The target was a DUF1318 domain-containing protein from Gammaproteobacteria.

Target sequence: MSTRSLGFALLFGLLALMGGRETLAADLSLSSAKTQGLVGEQYDGYLGRVAGGADVQRLIANVNAKRRAQYQRIAQANNISLAAVEARAGQKTIEKTAPGHLIKLQGQGWRKK

Starting binder: DEDAEAAFEIALILQRIARRFLERLERRLRKSRRSPRRLKRLLKRLIRVFIDLVLDLLADYILDND

In silico complex, binder last:
């Protein structure tokens, strides 16, 4: 690999790390969204939107659809209501949320854990 | 990641098998005239513990792999 090619690769990699994540909606990860305060864990077992636009809503919709499918499987397998699974899962995900990330308790607004 | 998702699906299958076994045992004890109420309560508590463990694993999976 030539010296010029290595320099371009390092420069491109550095720019991608420092700048690209902030502007690219298609690359938004859940971890990044939680760190930026755009989403948080709710008491009902699902992600909620704290800030951001269509890219954040799309992330949330995708994650919540997967969660709902798993909650439905657990509810059916254990002969309990979907709502009971959702509430219990929400308790667990909030309990396990890292300090500094946003959570929403029942009847309350967003707060840092 | 595909490996973490597969491990979670396997854990769900194992939980389902364990839960069905405990429910089958509980039904057999419920039909028995000699089964004590304390044993029936213990089995119901064990079933709830397994559900809680699965939800704990689900929360770990969600928080680590989302």
């Amino acid at each position: 690999m030539s010296t010029r090619s290595l320099g371009f690769a390092l420069l491109f990699g550095l720019l991608a790390l420092m700048g690209g994540r902030e502007t690219l909606a298609a690359d938004l990860s859940l971890s990044s969204a939680k760190t930026q305060g755009l989403v948080g864990e709710q008491y009902d077992g699902y992600l909620g939107r704290v800030a951001g636009g269509a890219d954040v809503q799309r992330l949330i919709a995708n994650v919540n659809a997967k969660r709902r499918a798993q909650y439905q499987r657990i509810a059916q397998a254990n002969n309990i209501s979907l709502a009971a699974v959702e509430a219990r899962a929400g308790q667990k995900t909030i309990e396990k949320t890292a300090p500094g990330h946003l959570i929403k308790l029942q009847g309350q607004g967003w707060r840092k854990k | 990641d595909e490996d973490a998702e597969a491990a979670f699906e396997i854990a769900l299958i194992l939980q389902r098998i364990a839960r069905r076994f405990l429910e089958r045992l509980e039904r057999r004890l419920r039909k028995s005239r000699r089964s004590p109420r304390r044993l029936k309560r213990l089995l119901k508590r064990l079933i709830r513990v397994f559900i809680d463990l699965v939800l704990d694993l689900l929360a770990d999976y969600i928080l680590d792999n989302d």

All structures and binding effects described here were predicted by computation, and none was measured.

## Step 1: Positions 56 and 59

The starting binder, which could not be placed reliably on the target, served as the template, the best design so far. Its second helix received D to E at position 56 and A to Q at position 59. These replacements made predicted binding no different, and the placement stayed uncertain.

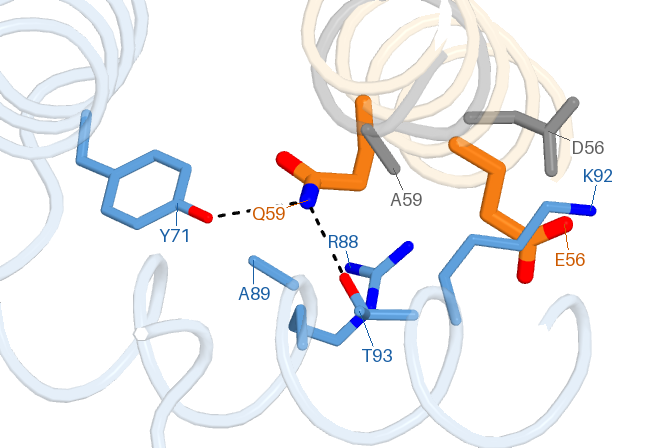
Replacements at 56 and 59 near target R88, K92 and T93, with old side chains overlaid in gray, new ones in orange and target residues in blue. Throughout, dashed lines are the polar contacts of just the one model drawn; a bond that most other predictions lack is treated as absent in the text.

## Step 2: Both helices

Next came R to F at position 16, D to Q at 52, L to M at 58 and I to E at 62. With these applied, modelled binding persisted about unchanged, still without a dependable placement.

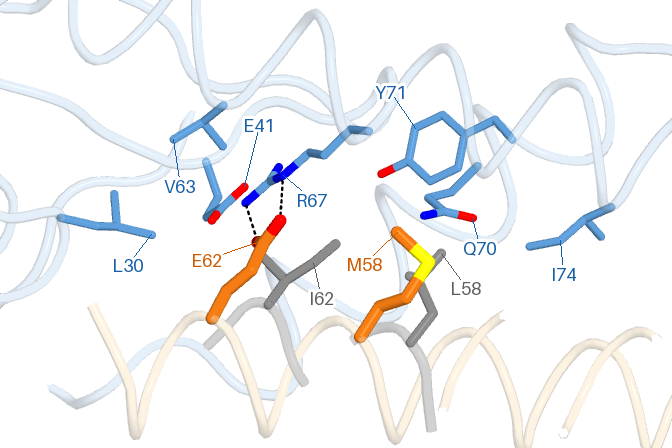
L to M at 58 and I to E at 62, near target R67, Q70 and Y71.

## Step 3: Positions 19 and 52

This step tried R to Y at position 19 and D to E at 52, neither with established contacts. Predicted interaction was essentially unaffected. Y19 met target N78, and E52 formed salt bridges with target R88 and K92, but the template stayed.

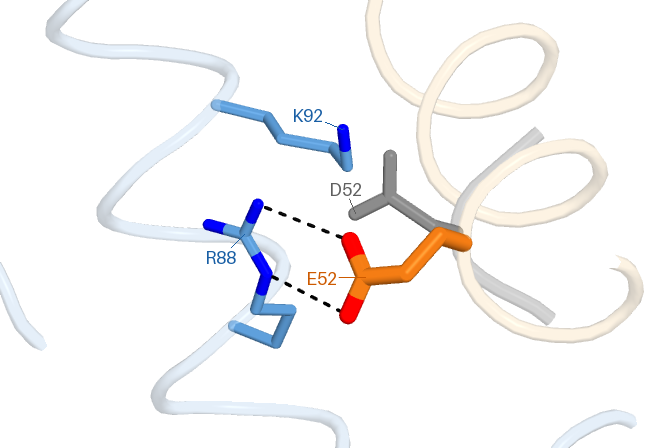
D to E at 52, beside target R88 and K92.

## Step 4: Positions 19, 51 and 62

The still unplaced template received R to Q at position 19, I to V at 51 and I to E at 62. Expected affinity rose, and this became the template.

V51 rested against target I74 and N78, while Q19 grazed target A77 and N78. E62 paired with target R67, despite the like charge of target E41 nearby. E62 had brought no gain in step 2's combination, so it may have needed these companions.

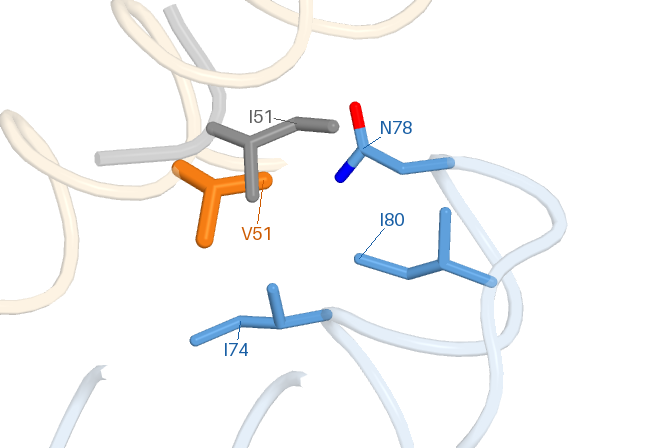
I to V at 51, overlaid near target I74, N78 and I80.

## Step 5: Charges and polar groups

The replacements were E to D at position 9, R to Y at 16, Q to N at 19 and E to R at 62. E9 and E62 had paired with target R73 and R67 respectively, while R16 and Q19 had brushed target A77.

The variant reduced predicted binding. D9 kept its salt bridge, but the binder shifted, and V51 lost target I74. R62 now faced the positive target R67, so repulsion plausibly contributed.

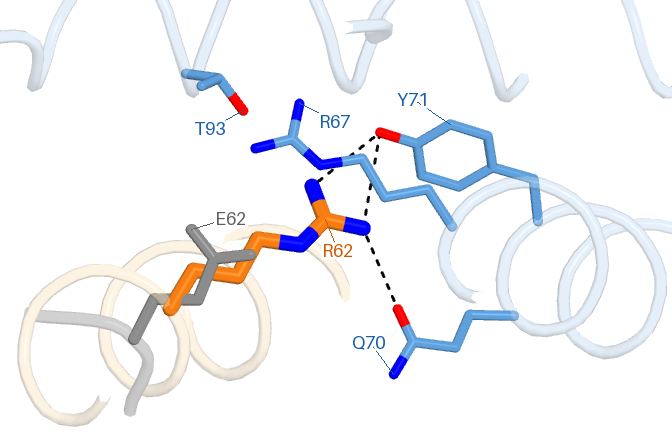
E to R at 62, overlaid near target R67, Q70 and Y71.

## Step 6: Positions 7, 55, 57 and 66

This step combined A to S at position 7, L to Y at 55, L to W at 57 and D to V at 66. A7 had touched target M18, and L55 had nestled among target Y71, I74, R88 and A89. D66 had hydrogen-bonded to the target backbone at L30 and S31, while L57 had no regular partner.

Modelled binding deteriorated sharply, leaving no reliable placement. Tyrosine may have crowded leucine's site, though no replacement was tested alone.

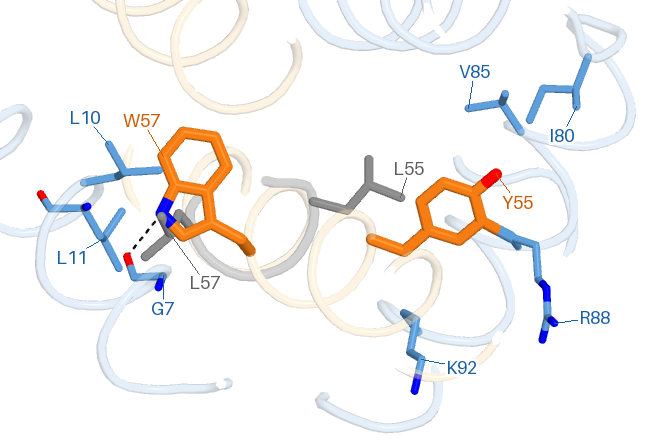
L to Y at 55 and L to W at 57, with target L10, L11, V85 and R88.

## Step 7: Positions 12 and 47

Binder L12, lying against target R73 and I74, and I47, against target N78, were changed by L to F at position 12 and I to Q at 47. This made predicted binding about the same. Despite a shift, both kept their partners, and Q47 added a hydrogen bond to the backbone of target N78. Both sites seemed tolerant, and the template stayed.

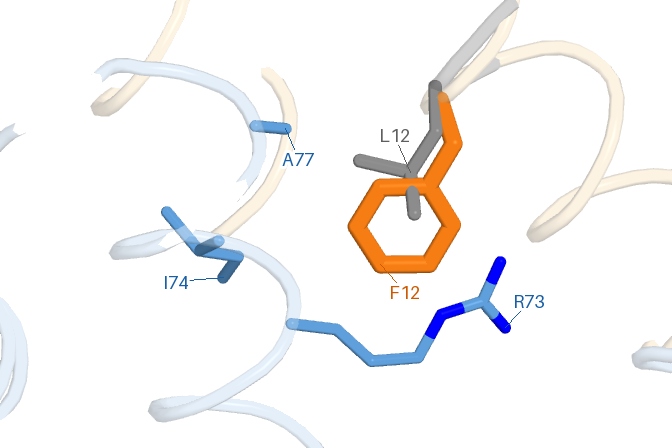
L to F at 12, overlaid beside target R73, I74 and A77.

## Step 8: Positions 6, 19 and 55

Here the replacements were A to V at position 6, Q to H at 19 and L to M at 55. A6 had no lasting contact, Q19 a faint one, and L55 its cluster around target Y71 and I74.

With these applied, modelled binding weakened greatly and the placement became uncertain. Methionine is also hydrophobic, so leucine's branched shape may have mattered, although the other replacements could have been responsible.

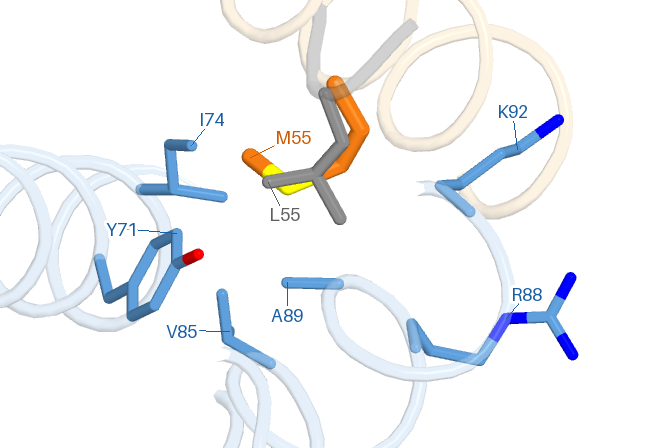
L to M at 55, laid onto the template among target Y71, I74, R88 and A89.

## Step 9: Positions 9 and 11

E to G at position 9 and A to V at 11 altered a salt-bridge partner of target R73 and a residue skimming target L11. Predicted interaction was largely unaffected. The binder shifted and both contacts disappeared, suggesting neither was essential. The template was retained.

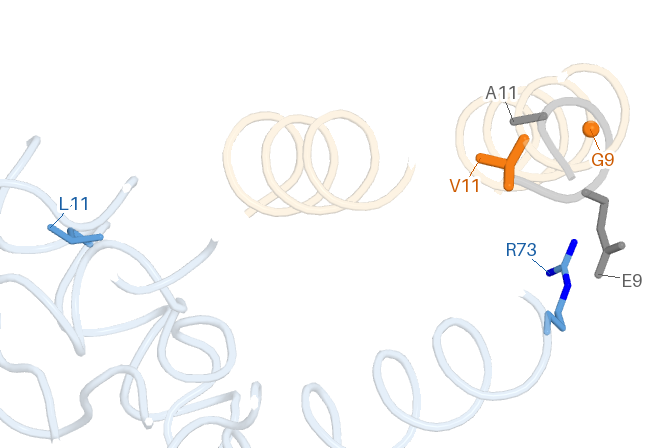
E to G at 9 and A to V at 11, with target R73 and L11.

## Step 10: Positions 12 and 19

This step tried L to I at position 12, which had touched target R73 and I74, and Q to K at 19, which had grazed target A77 and N78. Expected affinity held steady, as did the template. I12 touched target I74 and A77, while K19 stayed peripheral. Position 12 apparently accepted several hydrophobic shapes.

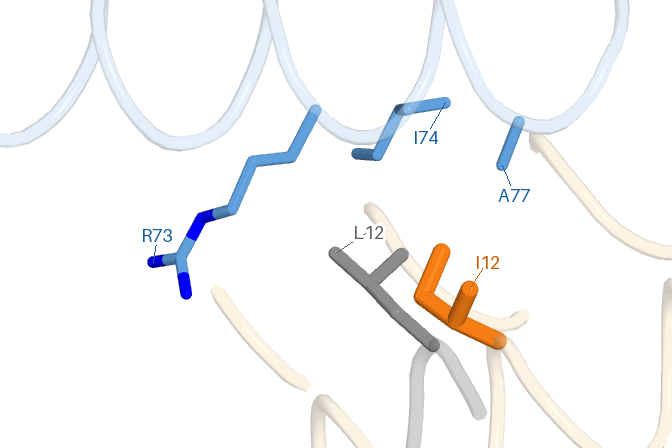
L to I at 12, beside target R73, I74 and A77.

## Step 11: Redistributing charge

The replacements were E to R at position 5, A to E at 7, D to S at 52 and N to E at 65. A7 had touched target M18, D52 had paired with target R88, and the others lacked regular partners.

The variant reduced predicted binding. The binder shifted, E7 lost target M18, and E65 paired with target R21. S52 hydrogen-bonded to target R88 and K92, but losing a negative charge beside them may have been costly.

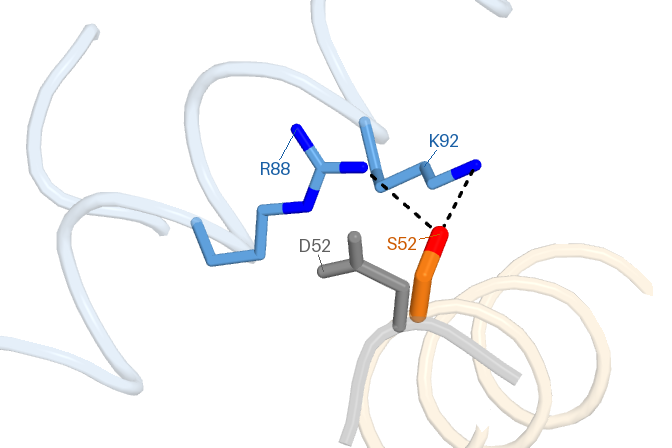
D to S at 52, beside target R88 and K92.

## Step 12: Along the second helix

This step combined K to D at position 44, I to T at 47, V to T at 54 and A to I at 59. K44 had no lasting contact, while the others had touched target N78, I74 and K96 respectively.

Modelled binding improved, giving a new template. The threonines kept their partners, and the larger I59 reached target K92 and T93, perhaps filling space that alanine had left. The binder also shifted, bringing its Q15 and Q19 against target N78.

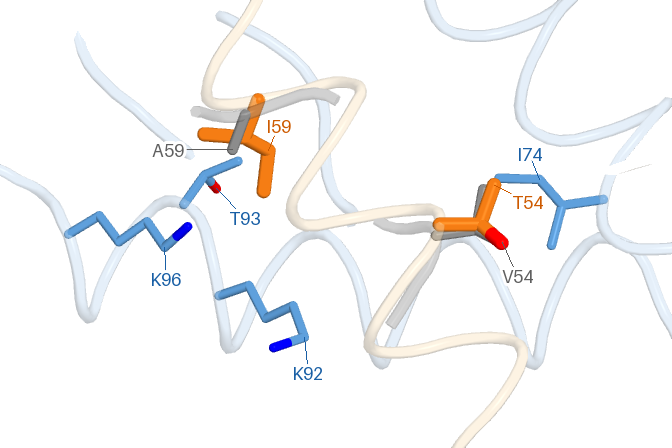
V to T at 54 and A to I at 59, overlaid near target I74, K92 and T93.

## Step 13: Positions 15, 52, 55 and 56

Next came Q to D at position 15, D to N at 52, L to F at 55 and D to Y at 56. Q15 had hydrogen-bonded to target N78, and L55 had filled its usual site. D52 had paired with target R88, and D56 with target K92 and K96.

These replacements made predicted binding far weaker, with no trustworthy placement. Removing two acids from a positive patch while enlarging residue 55 probably spoiled both charge pairing and fit.

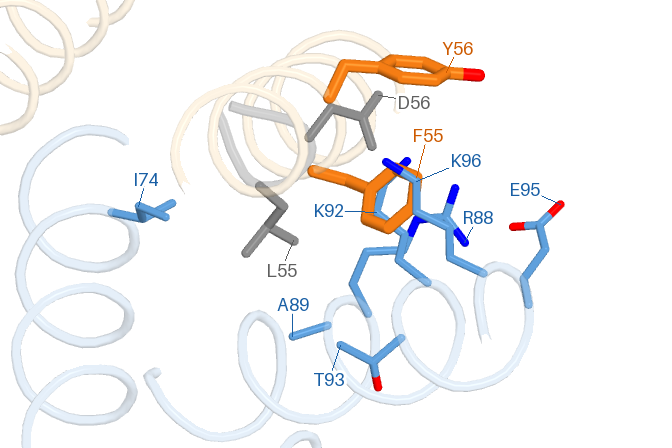
L to F at 55 and D to Y at 56, laid onto the template near target I74, R88, K92 and K96.

## Step 14: Positions 13 and 66

The binder received I to R at position 13, which had no regular partner, and D to Q at 66, which had hydrogen-bonded to target L30 and S31. With these applied, modelled binding strengthened, and both were carried forward.

Q66 lay against the same two residues without those bonds, and R13 made no lasting contact. Binder E5 and F8 gained contact with target R73, but the cause of the improvement was unclear.

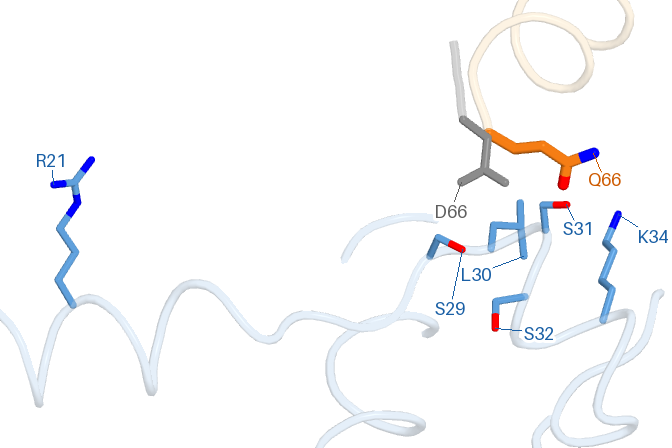
D to Q at 66, near target S29, L30 and S31.

## Step 15: Positions 26 and 57

E to L at position 26 and L to V at 57 changed residues without persistent target contacts. Predicted interaction was essentially unaffected, probably because the new residues also stayed off the interface. Neither was adopted here.

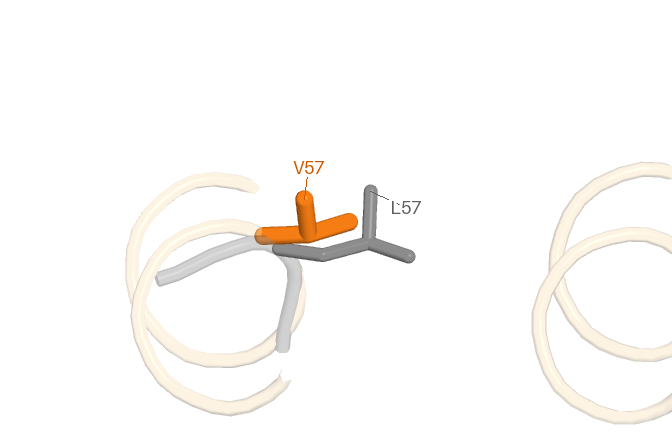
L to V at 57, with no target residue close enough to draw.

## Step 16: Positions 15, 39, 57 and 65

The replacements were Q to N at position 15, L to V at 39, L to V at 57 and N to E at 65. Only Q15 had engaged the target consistently, at N78.

Expected affinity rose, and this became the template. The shorter N15 kept the hydrogen bond, and the other three stayed clear of the target. Binder L58 regained target Y71, while E5 and F8 lost target R73. These exchanges did not clearly explain the gain.

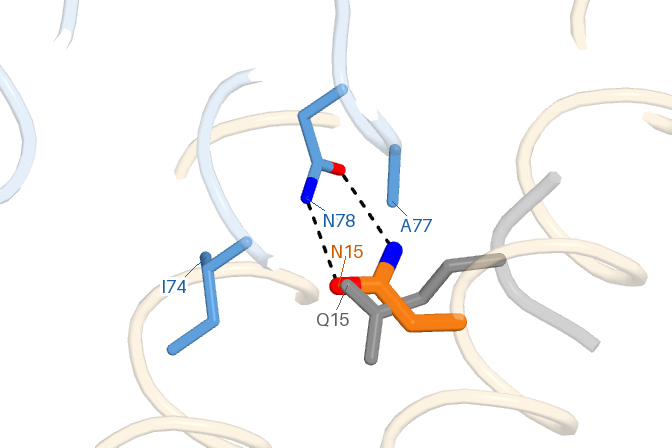
Q to N at 15, near target I74, A77 and N78.

## Step 17: Two aromatic residues

This step tried F to L at position 50, which had brushed target N78, and Y to W at 61, which had no regular partner. The variant improved predicted binding, and both replacements were kept. L50 remained marginal, while W61 lay against target Q70. Its larger ring plausibly extended the interface, though it was not tested alone.

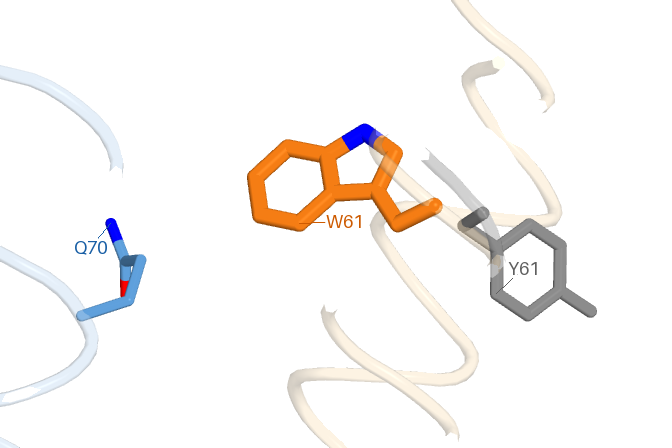
Y to W at 61, beside target Q70.

## What the predictions favored

Step 17 gave the best design overall, confidently placed and predicted to bind far better than the start.

Final binder: DEDAEAAFEIALRLNRIAQRFLERLERRLRKSRRSPRRVKRLLDRLTRVLVDLTLDVLIDWELDEQ

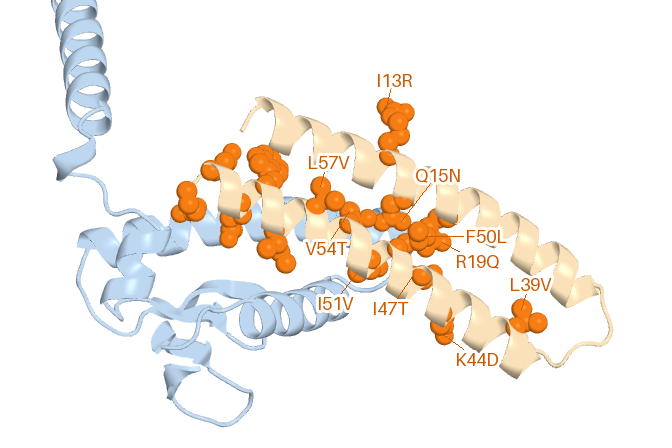
The final complex, with the target in pale blue, the binder in pale orange and side chains that differ from the start as orange spheres.

The predictions favored a hydrophobic core, with binder F8, L12, V51, L55 and L58 around target Y71 and I74, extended by I59 at target K92 and T93 and W61 at target Q70. Position 12 tolerated different hydrophobic shapes. Every variant replacing L55 fared far worse, though each carried other changes.

Around that core, they favored amides at binder positions 15 and 19 to hydrogen-bond with target N78, and acids at 52, 56 and 62 facing target R88, K92, K96 and R67. The binder's E9 salt bridge appeared dispensable. The changes to avoid, judged from combined replacements, were substituting L55, neutralizing D52 or D56, and putting a positive charge at position 62.